# Side-chain replacements in a minibinder against a lasso peptide B2 protein

The target, a lasso peptide biosynthesis B2 protein from Rhodobacterales: MRALTLLKQPARRRRLVAEALRELLRAWWTVRFKPFRSYAGDLGHAHAGAHSTTDLHGDLELLRDVKWAIGAVNRTFFGRFTCLMQGMAGKAMLNRRGVENTLILGAKMNRAGEGSDAEGMAAHAWLNVGPVVLLGGEAMAGYVPVTSYHSARPVEV

The starting binder, 64 residues long: MSRREEVERLVQELRELAGEGTPEEVMALIKQILEALLGVSDEVFEETARRFEAIIEAERRRRA

Here is the predicted structure of the unmutated complex.
């Protein structure tokens, strides 16, 4: 895939890539320089475990484009953005569009030989839109959901 | 036992089980997630703490 492939994308997708870049850089800065407790409230309403909803808001094309844009930026940066950073960026993009979403944080203990040189604790984050795992689903297996942060759809007045 | 004392206990138990193989960034995140529980409702605190206790209990059973 060549750099010119991005330039051939529709203007909407190019704008989403620019937005994903900004939100990933913002998330990177936030995670690097702020304690989680200082920004956890910005992630939404806290729930124990994986908060689950059945509402699927936003069209599927938008969801695919958001996922694609975050992936494209992360690949350009050689996978340097963590699952938490990607989830935070996706949440910010969906919140701007009024799309209900939930960021889930999970933990587990690794065993030796499970892709790790030693036993130890691991954490993972993934982002759901209703029943759909939009980001981070590839690596969520084996994690115990411990908390989640839900952003509700704006109330109609 | 106060919420702060319970959070500190959970962090200590998780750190002991995590051992030297756990990246410091991961332990720092887990600690801060637990510290964020100090500001949530009683229901959310109790159930989230129970989920961390389940991880601890499962690991101790595995090592026994």
């Amino acid at each position: 895939m060549r750099a010119l492939t991005l330039l051939k994308q529709p203007a909407r997708r190019r704008r989403l890539v620019a937005e994903a870049l900004r939100e990933l850089l913002r998330a990177w800065w936030t995670v690097r320089f702020k304690p989680f407790r200082s920004y956890a409230g910005d992630l939404g309403h806290a729930h124990a475990g994986a908060h689950s909803t059945t509402d699927l808001h936003g069209d599927l094309e938008l969801l695919r484009d958001v996922k694609w844009a975050i992936g494209a930026v992360n690949r350009t940066f050689f996978g340097r953005f963590t699952c938490l950073m990607q989830g935070m960026a996706g949440k910010a993009m969906l919140n701007r569009r009024g799309v209900e979403n939930t960021l889930i944080l999970g933990a587990k203990m690794n065993r030796a030989g499970e892709g790790s040189d030693a036993e130890g604790m691991a954490a993972h984050a993934w982002l759901n839109v209703g029943p759909v795992v939009l980001l981070g689903g590839e690596a969520m297996a084996g994690y115990v959901p411990v908390t989640s942060y839900h952003s509700a759809r704006p109330v109609e007045v | 036992m106060s919420r702060r004392e319970e959070v500190e206990r959970l962090v200590q138990e998780l750190r002991e089980l995590a051992g030297e193989g756990t990246p410091e960034e991961v332990m720092a995140l887990i600690k801060q997630i637990l510290e964020a529980l100090l500001g949530v409702s009683d229901e959310v605190f109790e159930e989230t703490a129970r989920r961390f206790e389940a991880i601890i209990e499962a690991e101790r059973r595995r090592r026994a």

The site combined the target's helical residues Phe36, Arg37 and Leu84 with strand residues including Leu105, Met109, Met121 and Val146. The binder's second helix lay against the target's Phe36 and Arg37, its third ran along the strands, and its first helix and following loop approached the target's Met121.

All structures and binding outcomes here were computed, not measured. Each mutant was built on the best design so far, the current lead, and compared with it. Residues belong to the binder unless identified as the target's.

## Gln32→His and Phe52→Gln

In this double mutant, predicted recognition of the target was far poorer. Gln32 had rested against the target's Pro35 and Phe36, hydrogen-bonding to the latter's backbone, while Phe52 had covered the target's Val146. The mutant could not be placed reliably. Histidine may have missed the hydrogen bond, or glutamine may have been too polar for a valine partner, but the two effects could not be separated.

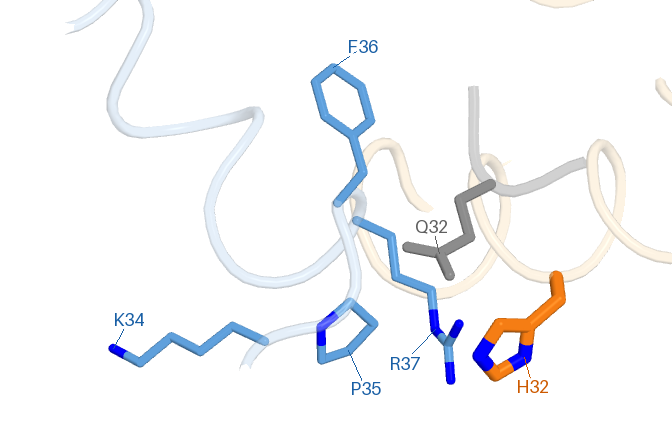
Gln32→His, laid onto the earlier pose near the target's Pro35 and Phe36, with the old side chain gray, the new one orange and target residues blue. Here and below, any dashes link polar atoms that lie close in one sampled model; some don't hold up in repeat predictions, and the text doesn't count them.

## Ile33→Val and Thr48→Val

Set against the current lead, this mutant was a much weaker predicted binder. Ile33 had packed against the target's Phe36 and Leu105, and Thr48 had grazed the target's strands around Val146. No dependable pose emerged. Valine shortened one side chain and removed a hydroxyl from the other, and either could have mattered.

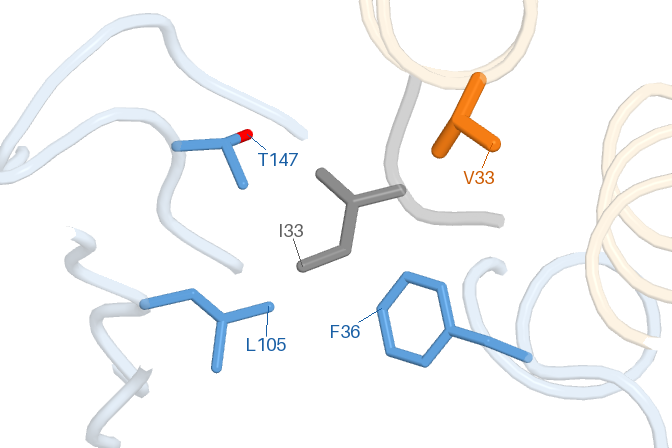
Ile33→Val, laid onto the earlier pose beside the target's Phe36, Leu105 and Thr147.

## Leu29→Phe

After Leu29→Phe, the binder was expected to hold the target more tightly. Leucine, in the second helix, had touched the target's Phe36 and Leu84. Phenylalanine kept both and also reached the target's Ala123, suggesting that the larger ring filled spare hydrophobic space. Elsewhere, Met27 gained contact with the target's Met121, and Glu59 no longer sat close to the target's like-charged Glu119. This mutant became the current lead.

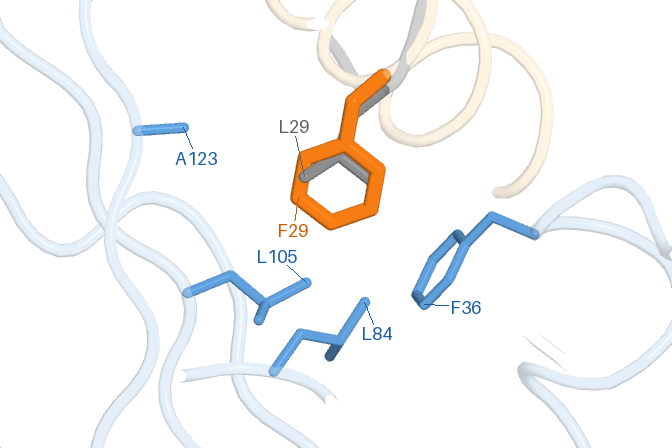
Leu29→Phe among the target's Phe36, Leu84, Leu105 and Ala123.

## Val44→Ala

The modelled complex with Val44→Ala was far less tight than the current lead's. Valine, in the third helix, had leaned on the target's His47, whereas alanine merely brushed the target's Ala48. Its lone methyl group was probably too short to cover the histidine. Val44 stayed.

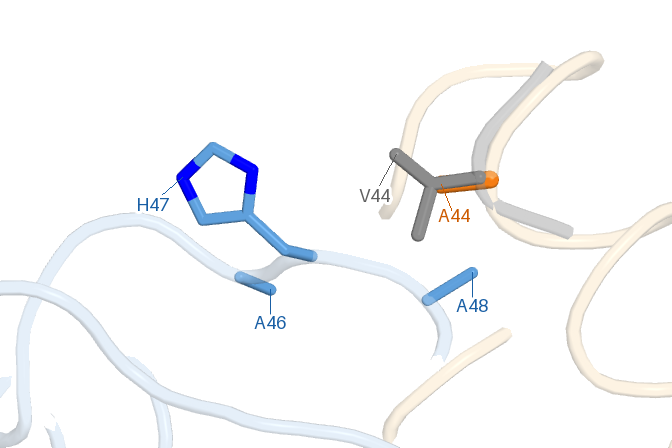
Val44→Ala beside the target's Ala46, His47 and Ala48.

## Thr22→Ser

With Thr22→Ser, predicted recognition was intact. This loop threonine had both packed against the target's Met121 and hydrogen-bonded to its backbone. Serine kept the bond but lost the packing, so threonine's extra methyl group seemed dispensable. Like other ties, this replacement was not carried forward.

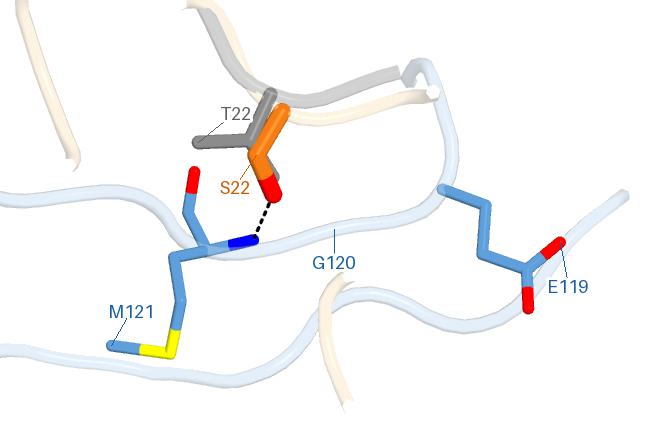
Thr22→Ser near the target's Glu119, Gly120 and Met121.

## Glu20→Pro

The Glu20→Pro mutant was computed to be about equivalent to the current lead. Neither residue made lasting contact with the target. Proline restricts the backbone, but this loop position apparently accommodated it.

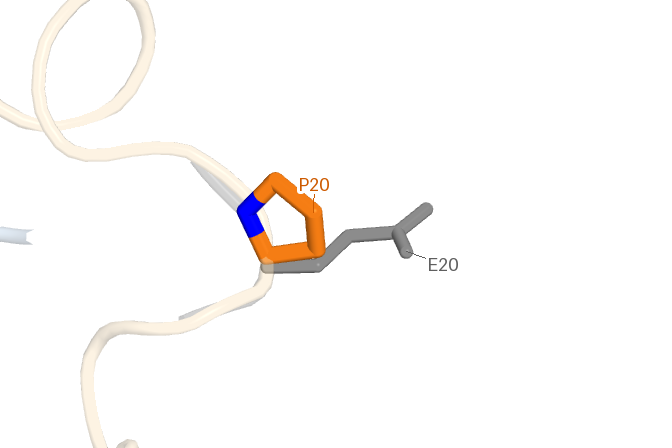
Glu20→Pro, with no target residue near enough to draw.

## Arg62→Ser

After Arg62→Ser, the predicted grip on the target was about the same. Arginine, near the end of the third helix, had packed against the target's Arg111, bringing two positive charges together. Serine hardly reached that residue. Relief from repulsion may have offset the lost packing, or neither counted for much.

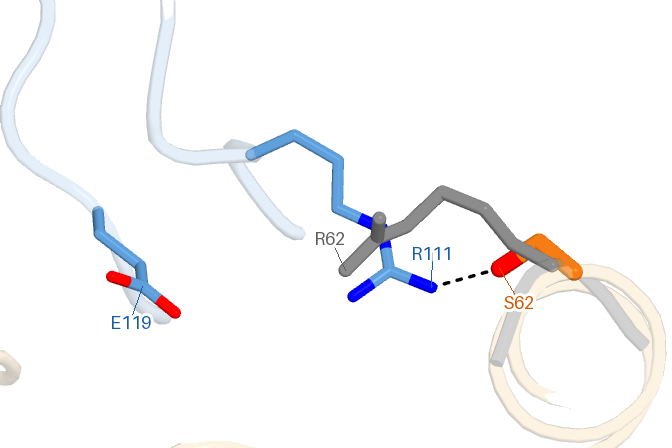
Arg62→Ser near the target's Arg111 and Glu119.

## Ala18→Met

The complex with Ala18→Met was predicted to be much less tight. Alanine, in the first helix, had lightly touched the target's Met109, Gly120 and Met121. Methionine packed against the target's Met121, but Met27 lost that same partner and Ile55 lost the target's Ala107. The long side chain probably crowded the area, adding its own contact at the expense of others. Ala18 remained.

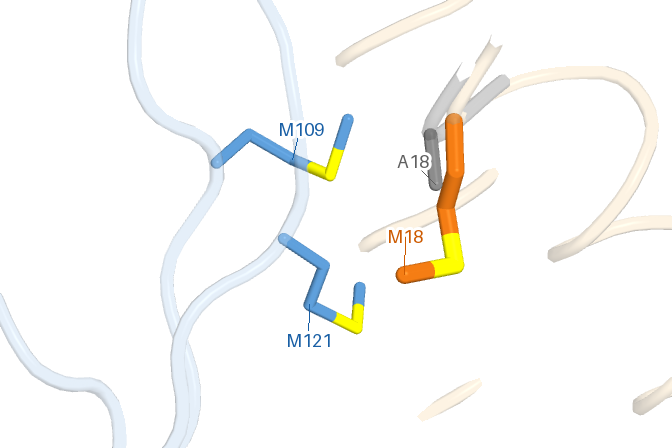
Ala18→Met beside the target's Met109 and Met121.

## Ile55→Ala

In the Ile55→Ala mutant, computed recognition was far poorer. Isoleucine had joined the third helix to the target's Ala107 and Val144, and with alanine no convincing pose was found. Removing three carbons plausibly left a gap over this nonpolar strand surface. The lead kept Ile55.

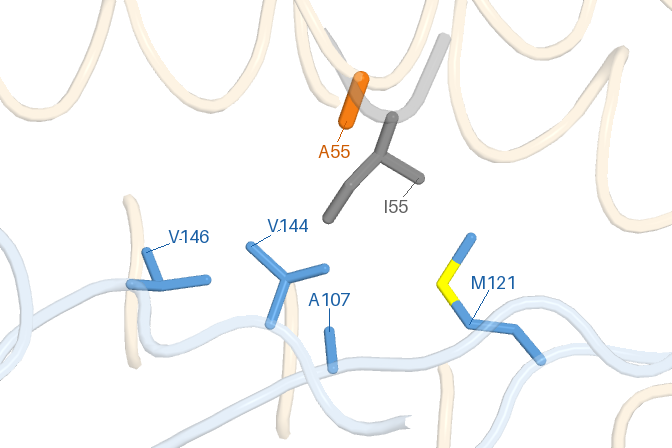
Ile55→Ala by the target's Ala107, Met121, Val144 and Val146.

## Glu35→Asn and Glu47→Arg

Beside the current lead, this mutant was a far weaker binder in the model, and was dropped. Glu35 had formed a salt bridge with the target's Arg37, which the shorter, neutral asparagine only skimmed. Glu47 had packed against the target's Ala48, which arginine scarcely met. Met27 also lost the target's Met121. The broken salt bridge was a plausible cause, but neither replacement was tested alone.

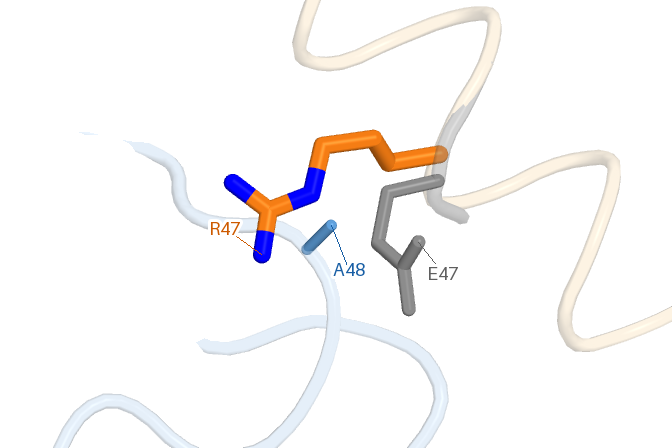
Glu47→Arg next to the target's Ala48.

## Met27→Gln and Phe29→Leu

After these replacements, the binder was expected to hold on more loosely. Gln27 gave up methionine's contact with the target's Met121. Leu29 touched only the target's Phe36, where phenylalanine had also reached the target's Leu84 and Ala123. This agreed with the earlier gain from Phe29, although Gln27 may have contributed. Both replacements were discarded.

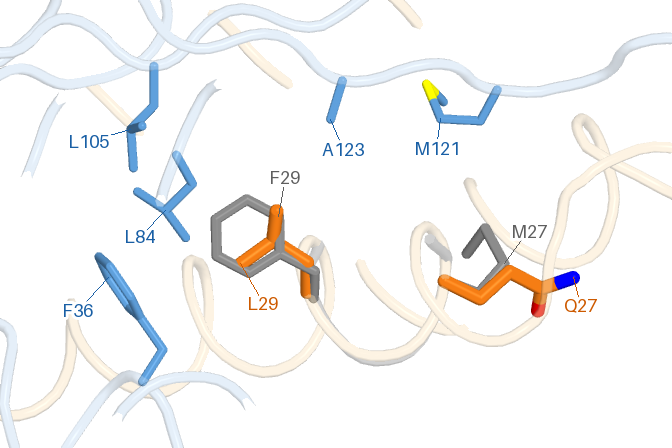
Phe29→Leu and Met27→Gln with the target's Phe36, Leu84, Leu105, Met121 and Ala123.

## Glu59→Gln

The modelled complex with Glu59→Gln was less tight than the current lead's. Glutamine preserved glutamate's packing against the target's Met109 and added a hydrogen bond to the target's Glu119, while Met27 lost the target's Met121. These contacts did not clearly explain the decline. A new hydrogen bond need not help, since it often just replaces one to water.

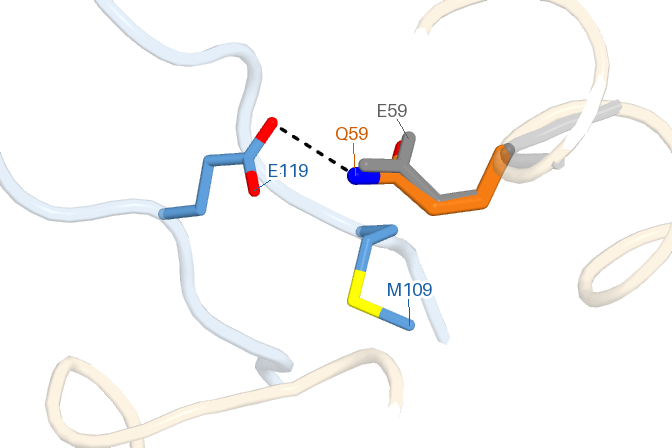
Glu59→Gln near the target's Met109 and Glu119.

## Glu59→Phe

With Glu59→Phe, predicted recognition was far poorer. The ring still lay against the target's Met109, and Arg63 gained a salt bridge with the target's Glu119, but Ile55 lost the target's Ala107. Bulk may have disturbed the third helix. Since glutamine had also fallen short, glutamate's charge may have mattered too, and Glu59 was retained.

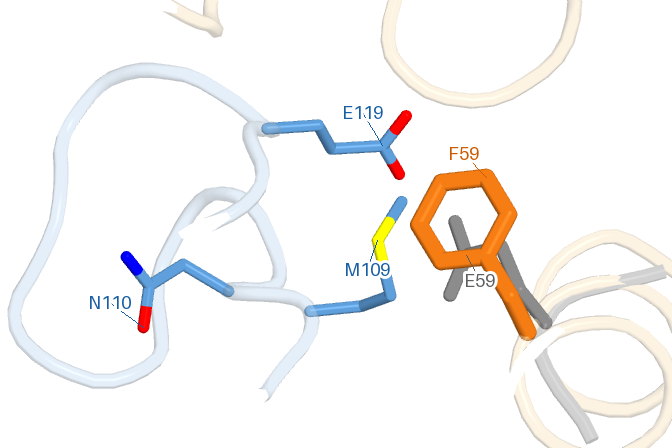
Glu59→Phe near the target's Met109, Asn110 and Glu119.

## Ala18→Gly and Ile55→Leu

This mutant was a weaker predicted binder than the current lead, and was set aside. Gly18, like alanine, only grazed the target. Leu55 kept the target's Ala107 but lost its Val144, and Met27 lost the target's Met121. Leucine's different branching may have fitted less well, or glycine may have loosened the first helix.

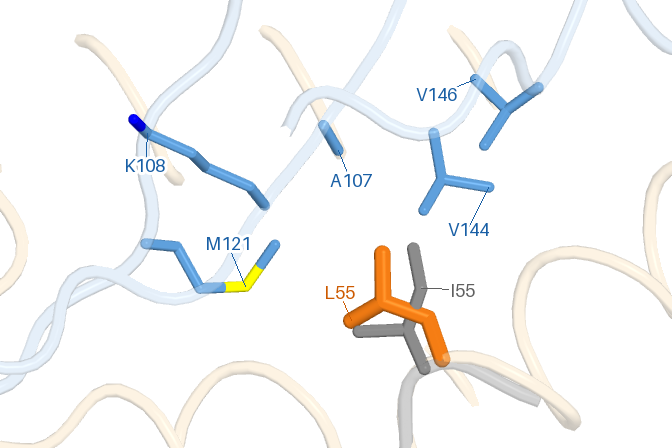
Ile55→Leu among the target's Ala107, Met121, Val144 and Val146.

## Ala18→Thr and Phe52→Leu

After this pair, the binder was expected to hold on about as tightly as the current lead. Thr18 turned light touches into packing against the target's Met109 and Gly120. Leu52 kept the target's Val146 and added its Met121. Ile33, Thr48 and Ile55 gained the target's Thr147, Val146 and Met121, respectively, while Met27 lost the last of these. The added contacts brought no net benefit, possibly because the replacements offset each other, and the lead stood.

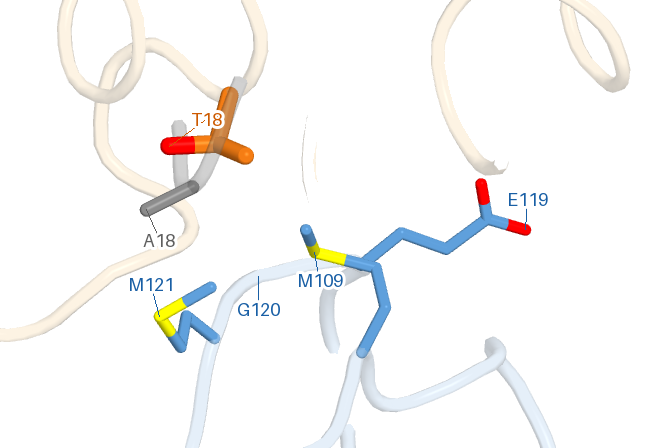
Ala18→Thr beside the target's Met109, Glu119, Gly120 and Met121.

## Val7→Ile and Leu10→Val

The complex with this mutant was predicted to be tighter. Neither first-helix position had steady contact with the target, before or after. Yet Ala18 now packed against the target's Met109, Ile33 against its Thr147 and Glu35 against its Arg37. Repacking within the binder may have adjusted how its helices met the site, though neither replacement could be credited alone. Both entered the current lead.

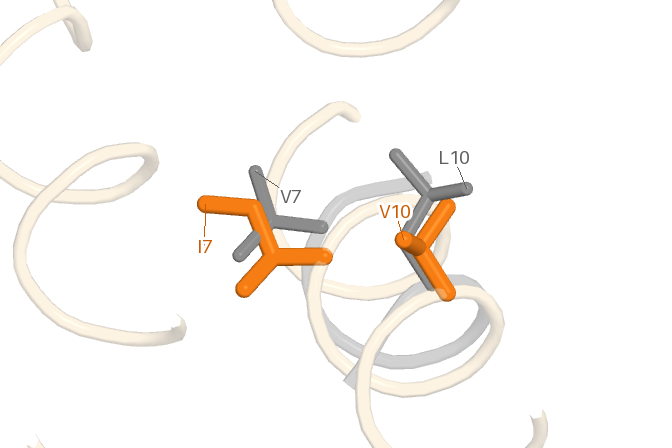
Val7→Ile and Leu10→Val, with no target residue close enough to show.

## Ala36→Gln

In the Ala36→Gln mutant, modelled recognition was far poorer. Alanine had nestled against the target's Phe36 and Arg37, whereas glutamine met the target's Ala40 instead. Ala18 and Glu35 lost their new packing, and Thr48 lost a hydrogen bond to the backbone of the target's Val146. The longer, polar side chain probably kept the second helix from settling closely. Ala36 stayed.

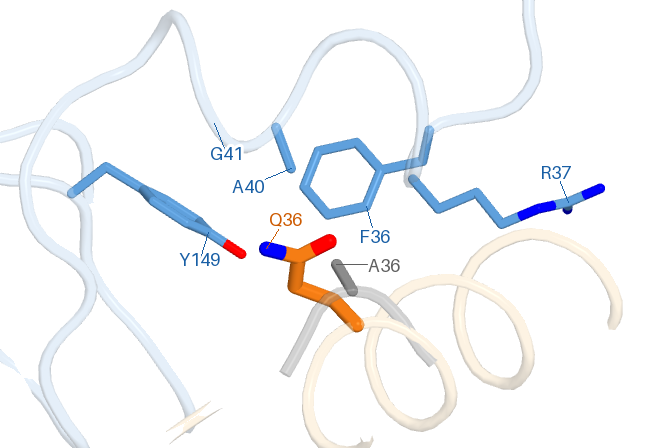
Ala36→Gln by the target's Phe36, Arg37, Ala40 and Tyr149.

## Phe52→Tyr

The Phe52→Tyr mutant was computed to be a far weaker binder than the current lead. Tyrosine still covered the target's Val146, but Phe29, Ile33 and Thr48 lost packing against the target's Leu105, Thr147 and Val146, respectively. The added hydroxyl probably fitted badly in nonpolar surroundings. That reading was consistent with the earlier double mutants, where leucine was tolerated here and glutamine accompanied a large decline. Phe52 was kept.

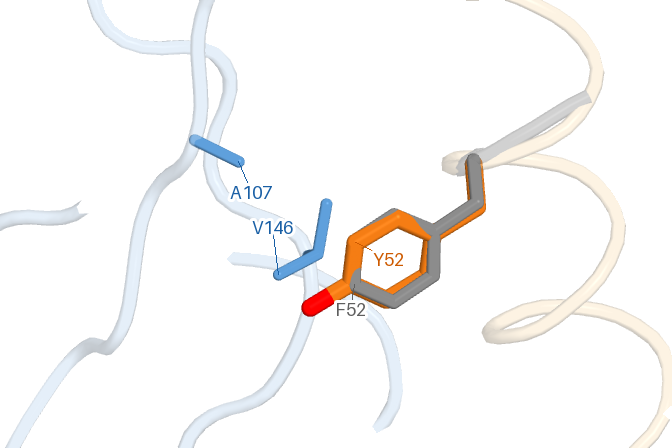
Phe52→Tyr beside the target's Ala107 and Val146.

## Arg63→Lys

After Arg63→Lys, the expected hold on the target was about unchanged. Arginine, near the binder's C-terminus, had only brushed the target's Glu119, and lysine made no persistent contact. The swap kept the charge and apparently sacrificed little. The lead was unaltered.

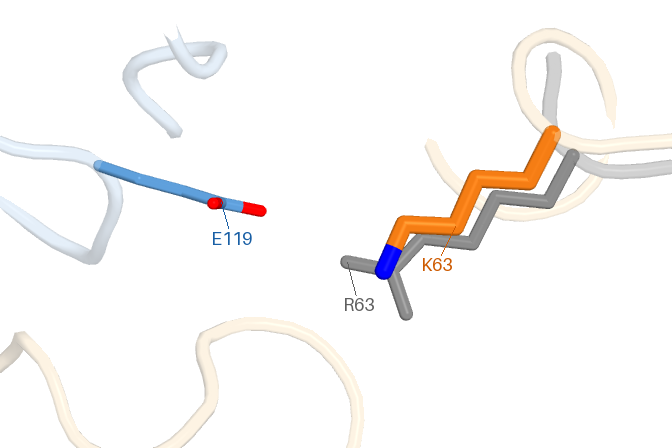
Arg63→Lys near the target's Glu119.

## The final design and what the target wants

The best design carried Val7→Ile, Leu10→Val and Leu29→Phe, and was predicted to bind far better than the start, with a confidently modelled interface.

Its sequence: MSRREEIERVVQELRELAGEGTPEEVMAFIKQILEALLGVSDEVFEETARRFEAIIEAERRRRA

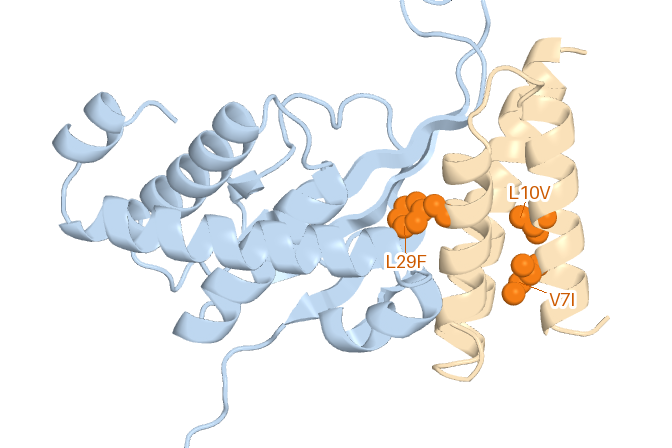
The whole final complex, with the target pale blue, the binder pale orange and side chains that differ from the start as orange spheres.

The predictions favored closely fitted nonpolar side chains at the center of the site. Phenylalanine at binder position 29 spanned the target's Phe36, Leu84, Leu105 and Ala123, with Ile33 alongside. The strands were best served by Val44 on the target's His47, Ile55 on its Ala107 and Val144, and a hydrophobic residue without a hydroxyl at 52 on its Val146. Positions 18 and 36 suited small side chains. Leu14, Val26 and Ile30 surrounded the target's Met121 but were never varied.

Among polar residues, the models preferred Glu59 to both alternatives tried. Gln32's backbone hydrogen bond and Glu35's salt bridge looked worth preserving, though both were changed only in double mutants. Positions 20, 62 and 63 tolerated their replacements, as did 22 with its hydroxyl kept, while the pair at 7 and 10 helped without touching the target.

The predictions argued against trimming Val44 or Ile55 to alanine, placing long side chains at 18 or 36, adding polarity at 52, and assuming that a new contact helps before checking which others it displaces.